A binder for this site had to cover a patch of nonpolar side chains while accommodating the acidic groups around it, which are costly to strip of water. The patch lay on a largely helical surface of a putative DNA-binding protein of the MmcQ/YjbR family, from Rhodobacterales.

Target sequence: MARPPFRQPDQPVAIDQRKESPHSPFMSRDRVNQICATFPGAEVSDPWGGGHDAWKVCGKMFASMGSVTPGVSVKTDSIETAQMLIDAGVGTKAKYFHRSWINIPLDGDEEELRHRLTVSYDIVRSGLTKKLQNSLPPRGE

Starting nanobody: QVQLQESGGGLVQAGGSLRLSCAASGSTISGKISGWYRQAPGKQREFVAISFGRRTRYAGSVKGRFTISRDNAKNTVYLQMNSLEPEDTAVYYCNVLVGLKSYWGQGTQVTVSA

Backbone model:
Amino acid sequence: MARPPFRQPDQPVAIDQRKESPHSPFMSRDRVNQICATFPGAEVSDPWGGGHDAWKVCGKMFASMGSVTPGVSVKTDSIETAQMLIDAGVGTKAKYFHRSWINIPLDGDEEELRHRLTVSYDIVRSGLTKKLQNSLPPRGE
Amino acid sequence: QVQLQESGGGLVQAGGSLRLSCAASGSTISGKISGWYRQAPGKQREFVAISFGRRTRYAGSVKGRFTISRDNAKNTVYLQMNSLEPEDTAVYYCNVLVGLKSYWGQGTQVTVSA
Repeated sequence: MARPPFRQPDQPVAIDQRKESPHSPFMSRDRVNQICATFPGAEVSDPWGGGHDAWKVCGKMFASMGSVTPGVSVKTDSIETAQMLIDAGVGTKAKYFHRSWINIPLDGDEEELRHRLTVSYDIVRSGLTKKLQNSLPPRGE
Repeated sequence: QVQLQESGGGLVQAGGSLRLSCAASGSTISGKISGWYRQAPGKQREFVAISFGRRTRYAGSVKGRFTISRDNAKNTVYLQMNSLEPEDTAVYYCNVLVGLKSYWGQGTQVTVSA
């Protein structure tokens, strides 16, 4: 209950006005989920109870955030592309995923992250059967 | 349709220099990740150099000798190769990431004689 002896102008104390570290996964996780939720047919699950967000389209995963390794794991079109992105510093090797996946930090460049989520979704969608692809609206309305 | 055309390879004596060029069409390379990889006979393709925004990175074996650059007006990526050694002998490939895909050139042979 104790208030400090001096207060800034009377306004509610914001929970994160103390500026959490810019590389905290919790500061950016909601943004990833908001972006993924905009993709047609995207559904999220937490298969390990409270620590994971696994995003899928028609049952095929295109993005994953876990509780231990910070970042979001996304698919690229090839092992060579994944390695080039790692070489460029966009991401790191995605633990427990095929070598064509990379893990991208959540506190990095938001435009690159949005792009990589979009690319991963499009790759996974393009691998669905034509029937499944046709059952989904186009991305972007 | 993105297409990449490499040039500038050839035969050079050890200690010499070559400049490789990779001309892109069908997309601008400004703002794209672009790089150079190489493959020596009997070996896997290996990373040489990459450019992303204002950043560059190099394989340890070429650092200080090779320089990646680009000319956005010519839509071209370059690899300046100085102090060449016989171990640099390989086919050199240009690579650019555009949207969903990485695109590769057909490669240009660099042969460094002792």

All structures and all effects of edits were inferred from computed predictions rather than measured. Numbering is sequential along each chain and follows no antibody scheme.

At the start, the binder's Ile33, Ile50, Asn95 and Leu97 surrounded the target's Met84, while its framework residues Tyr37 and Phe47 met the target's Asp87. Each candidate was one edit to the baseline, the best design up to that point.

Carrying G53K in CDR2, the binder was predicted to bind far better than the starting design. Glycine had made no steady contact, whereas lysine formed a salt bridge with the target's Asp109, and the binder's Arg57 settled against the target's Ala88 and Gly89. Bringing a positive charge to an acidic loop residue probably drove the gain. This candidate became the baseline.

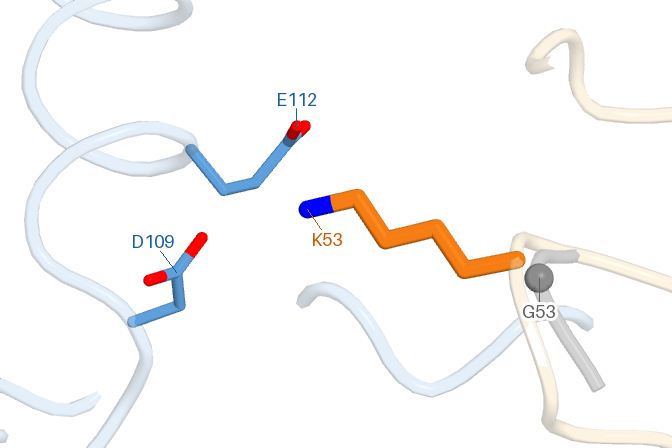
G53K beside the target's Asp109 and Glu112, with the old residue gray, the new one orange and target residues blue. Only one of the repeated predictions is pictured each time, with dashes for its possible hydrogen bonds; some don't hold up in repeat predictions, and the text doesn't count them.

Under the L100I edit in CDR3, the modelled interaction was favoured. Leucine had rested on the target's Val119 and Ile123; isoleucine kept Ile123 and traded Val119 for Asp77. The binder's Ser102 also gained a hydrogen bond to the target's Thr81, so branching nearer the backbone may have seated the loop better. The edit was kept.

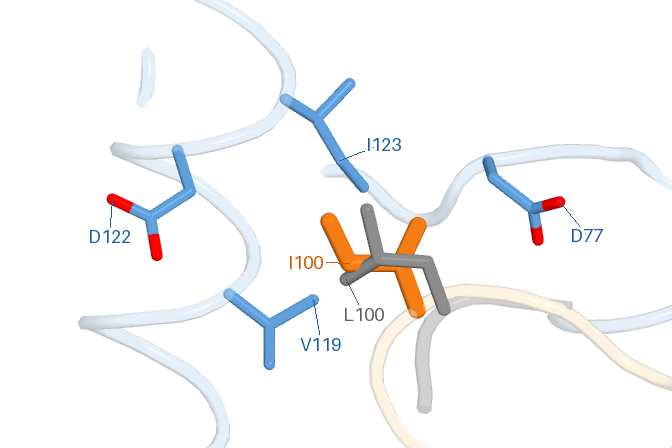
L100I with the target's Asp77, Val119, Asp122 and Ile123.

From what the model said, F52Y in CDR2 likely had little effect on binding. Both rings lay against the target's Val90 and Glu112. Tyrosine added a hydrogen bond to that glutamate, which also paired with the binder's Lys53. These bonds perhaps only repaid the cost of displacing water. The baseline kept Phe52.

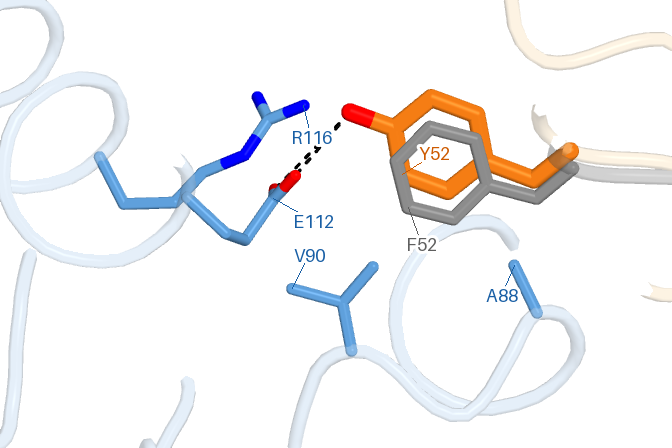
F52Y with the target's Ala88, Val90, Glu112 and Arg116.

If S102R were made in CDR3, the prediction ran, binding would be severely compromised. Arginine preserved serine's hydrogen bond to the target's Thr81 and spread over Glu80, Thr81 and Met84. Elsewhere, the binder's Arg55 replaced its Arg57 in contacting the target's Gly89, and its Tyr37 lost hold of the target's Asp87. Fitting the long side chain seemingly disturbed more than it contributed, and Ser102 stayed.

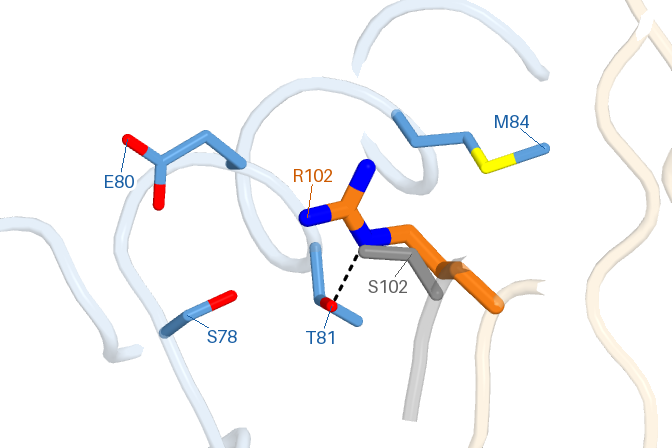
S102R with the target's Ser78, Glu80, Thr81 and Met84.

Judged against the baseline, L97Y in CDR3 conferred greatly diminished predicted binding. Leucine had nestled among the target's Thr81, Met84 and Leu85; with tyrosine, the binder could not be placed reliably. The ring may have been too large, though no dependable contacts remained to show this. The edit was dropped.

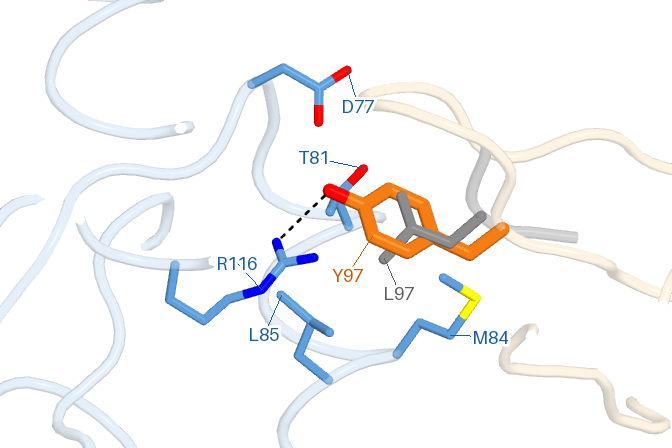
L97Y with the target's Asp77, Thr81, Met84, Leu85 and Arg116.

With K101N in CDR3, the binder was expected to bind worse than the baseline. Lysine had only grazed the target's Asp77 and Thr81, and asparagine grazed Asp77 alone. Such faint contacts explained little, although losing a positive charge near an acidic surface could have mattered. The binder retained Lys101.

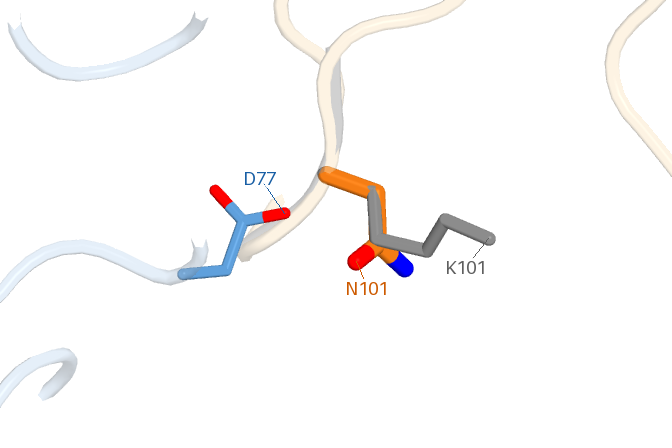
K101N near the target's Asp77, with the old binder laid onto the new pose.

Under I50Y in CDR2, the computed interaction was strongly disfavoured. Isoleucine had covered the target's Met84, Asp87 and Ala88. Tyrosine lay on Ala88, Val90 and Glu112 instead, hydrogen bonding to the last. The whole binder shifted, and its Ile33 left the target's Met84 and Ala88 for His115, suggesting that the ring did not fit the original arrangement. The baseline was unchanged.

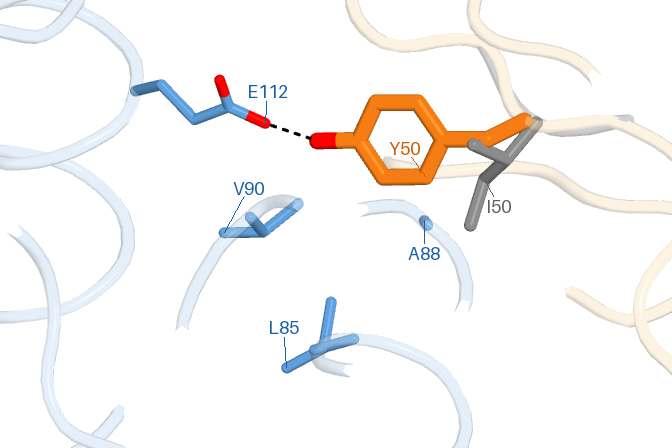
I50Y with the target's Leu85, Ala88, Val90 and Glu112, the old binder superimposed on the new pose.

According to the model, I33R in CDR1 likely weakened binding greatly. Isoleucine had sat on the target's Met84 and Ala88, while the arginine candidate had no trustworthy placement. A long, charged side chain presumably suited this nonpolar spot poorly, and the edit was discarded.

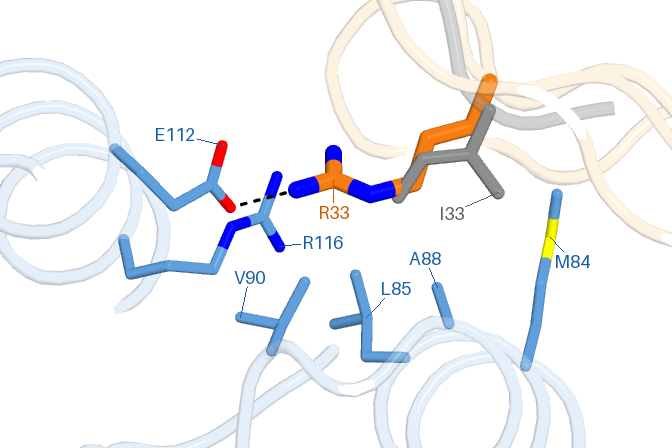
I33R with the target's Met84, Leu85, Ala88, Val90, Glu112 and Arg116.

If S102V were made in CDR3, binding was predicted to improve. Valine gave up serine's hydrogen bond to the target's Thr81 but fitted against Glu80, Thr81 and Met84. The binder's Ile100 left the target's Ile123 and bonded to Thr81 through its own backbone. A compact nonpolar group thus appeared to cover the helix while the threonine still found a partner. This candidate became the baseline.

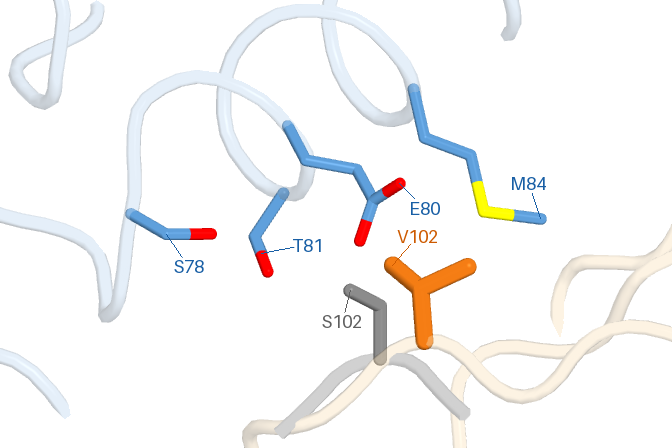
S102V with the target's Ser78, Glu80, Thr81 and Met84.

Compared with that baseline, G35L in CDR1 gave much weaker modelled binding. Leucine pressed on the target's Met84, which glycine had only brushed. However, the binder's Tyr37 and Ile50 both lost packing against the target's Asp87, and Ile50 also lost the methionine. Glycine had probably left room for these neighbours to reach the helix, and it was retained.

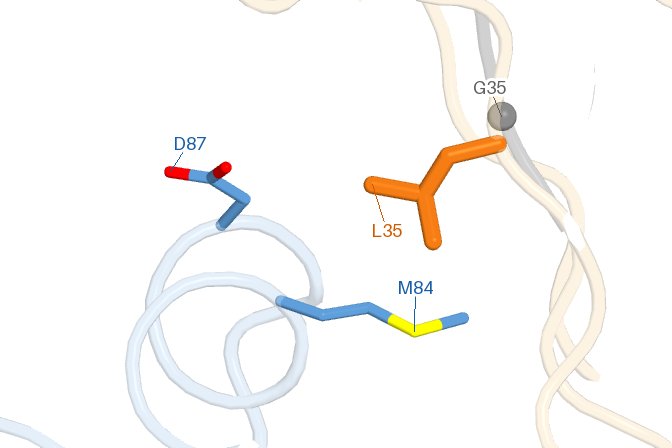
G35L with the target's Met84 and Asp87.

Carrying V102N in CDR3, the binder was predicted to bind far worse than the baseline. Asparagine merely skimmed the target's Glu80, Thr81 and Met84, which valine had covered, and the backbone bond from the binder's Ile100 disappeared. This polar residue apparently supplied neither valine's packing nor serine's hydrogen bond. Valine stayed.

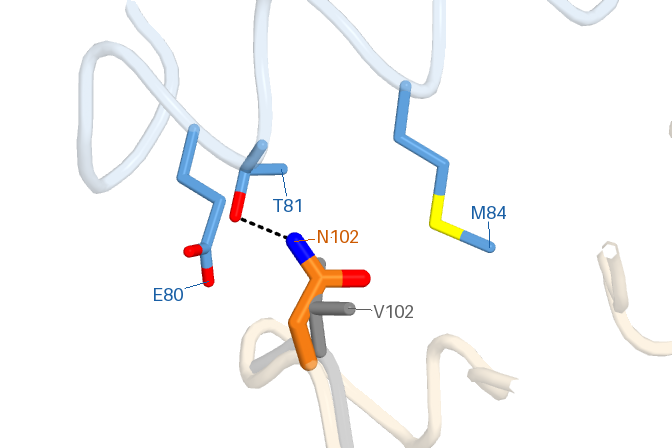
V102N with the target's Glu80, Thr81 and Met84.

Under L97P in CDR3, the predicted interaction was heavily disfavoured. Leucine's contacts with the target's Thr81, Met84 and Leu85 gave way to a complex too uncertain to interpret. Proline is shorter and constrains the backbone; taken with the tyrosine result, this suggested that leucine's particular shape mattered. The edit was set aside.

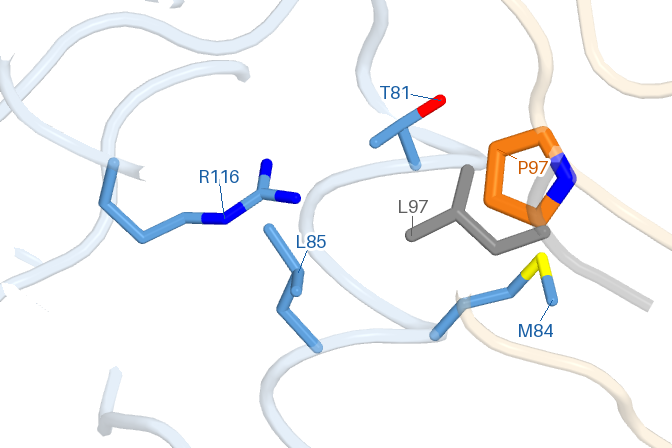
L97P with the target's Thr81, Met84, Leu85 and Arg116.

By the model's account, N95T in CDR3 likely diminished binding. Both residues contacted the target's Met84, but the binder's Ile100 now touched the target's Val119 and lost its backbone bond to Thr81. A branched residue at the base of the loop may have displaced its tip. The baseline kept Asn95.

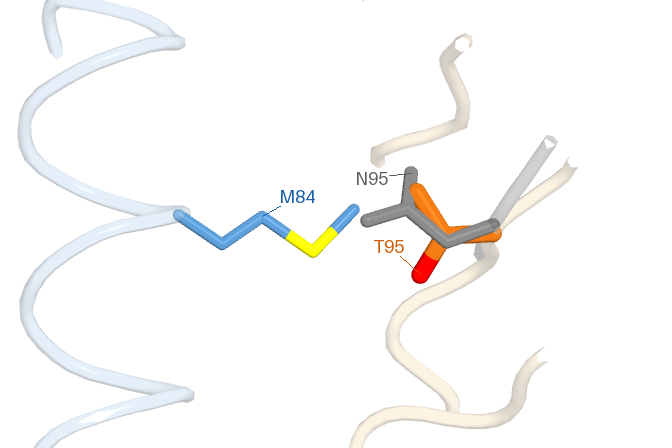
N95T with the target's Met84.

If F52Y were made in CDR2 of the baseline that now held Val102, predicted binding would be essentially untouched. As before, the ring stayed on the target's Val90 and Glu112, and that glutamate gained a hydrogen bond from tyrosine and a salt bridge from the binder's Lys53. Extra polar contacts again brought no evident advantage, and the edit was not adopted.

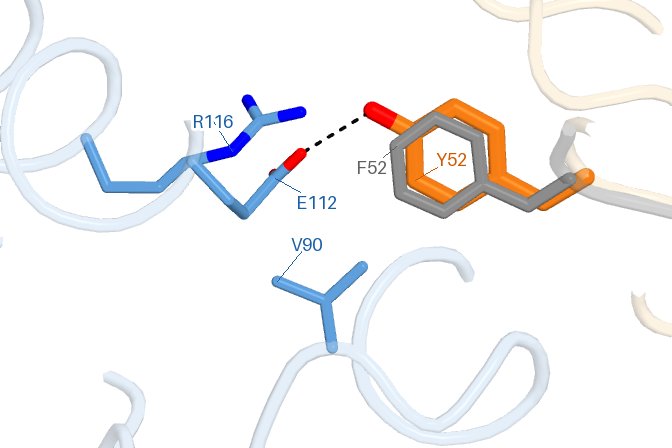
F52Y with the target's Val90, Glu112 and Arg116.

Judged against the baseline, N95Y in CDR3 sharply reduced computed binding. Tyrosine met the target's Met84 as asparagine had, and the binder's Trp104 joined it there. But the binder's Ile33 and Leu97 lost that methionine, and its Tyr37 no longer leaned on the target's Asp87. The ring probably crowded out useful neighbours, and asparagine remained.

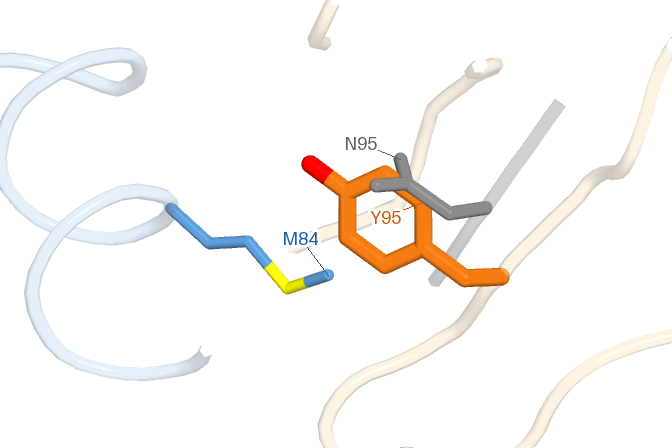
N95Y with the target's Met84.

The best design overall combined G53K, L100I and S102V. It had a confidently modelled interface and was predicted to bind far better than the start.

Final sequence: QVQLQESGGGLVQAGGSLRLSCAASGSTISGKISGWYRQAPGKQREFVAISFKRRTRYAGSVKGRFTISRDNAKNTVYLQMNSLEPEDTAVYYCNVLVGIKVYWGQGTQVTVSA

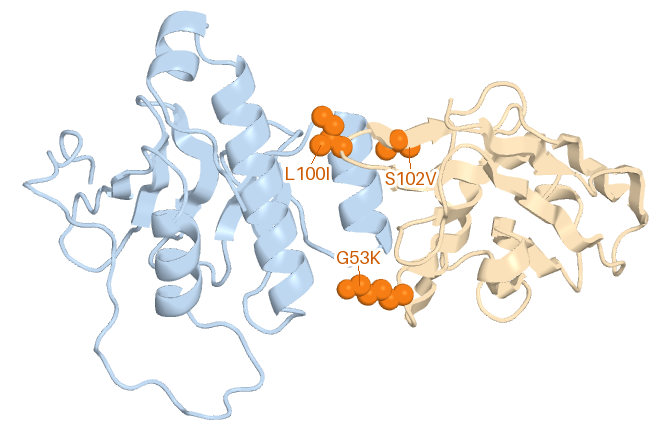
The final complex, with the target pale blue, the binder pale orange and side chains that differ from the start as orange spheres.

The predictions favoured a close, mostly aliphatic fit around the target's Thr81, Met84, Leu85 and Ala88, supplied by the binder's Ile33, Ile50, Leu97 and Val102, with small Gly35 and Asn95 alongside. Isoleucine was preferred at binder position 100, whose backbone bonded to the target's Thr81, and either phenylalanine or tyrosine served at position 52.

Around the acidic border, they favoured positive or hydrogen-bonding partners: the binder's Lys53 for the target's Asp109, and its Lys101 near the target's Asp77. The final model also paired the binder's Tyr37 and Arg57 with the target's Asp87, and its Arg45 and Trp104 with the target's Glu80, though these were never edited. The predictions argued against added bulk or charge around the central methionine, proline at binder position 97, threonine at 95, asparagine at 102, and new contacts won by lifting neighbouring residues off that helix.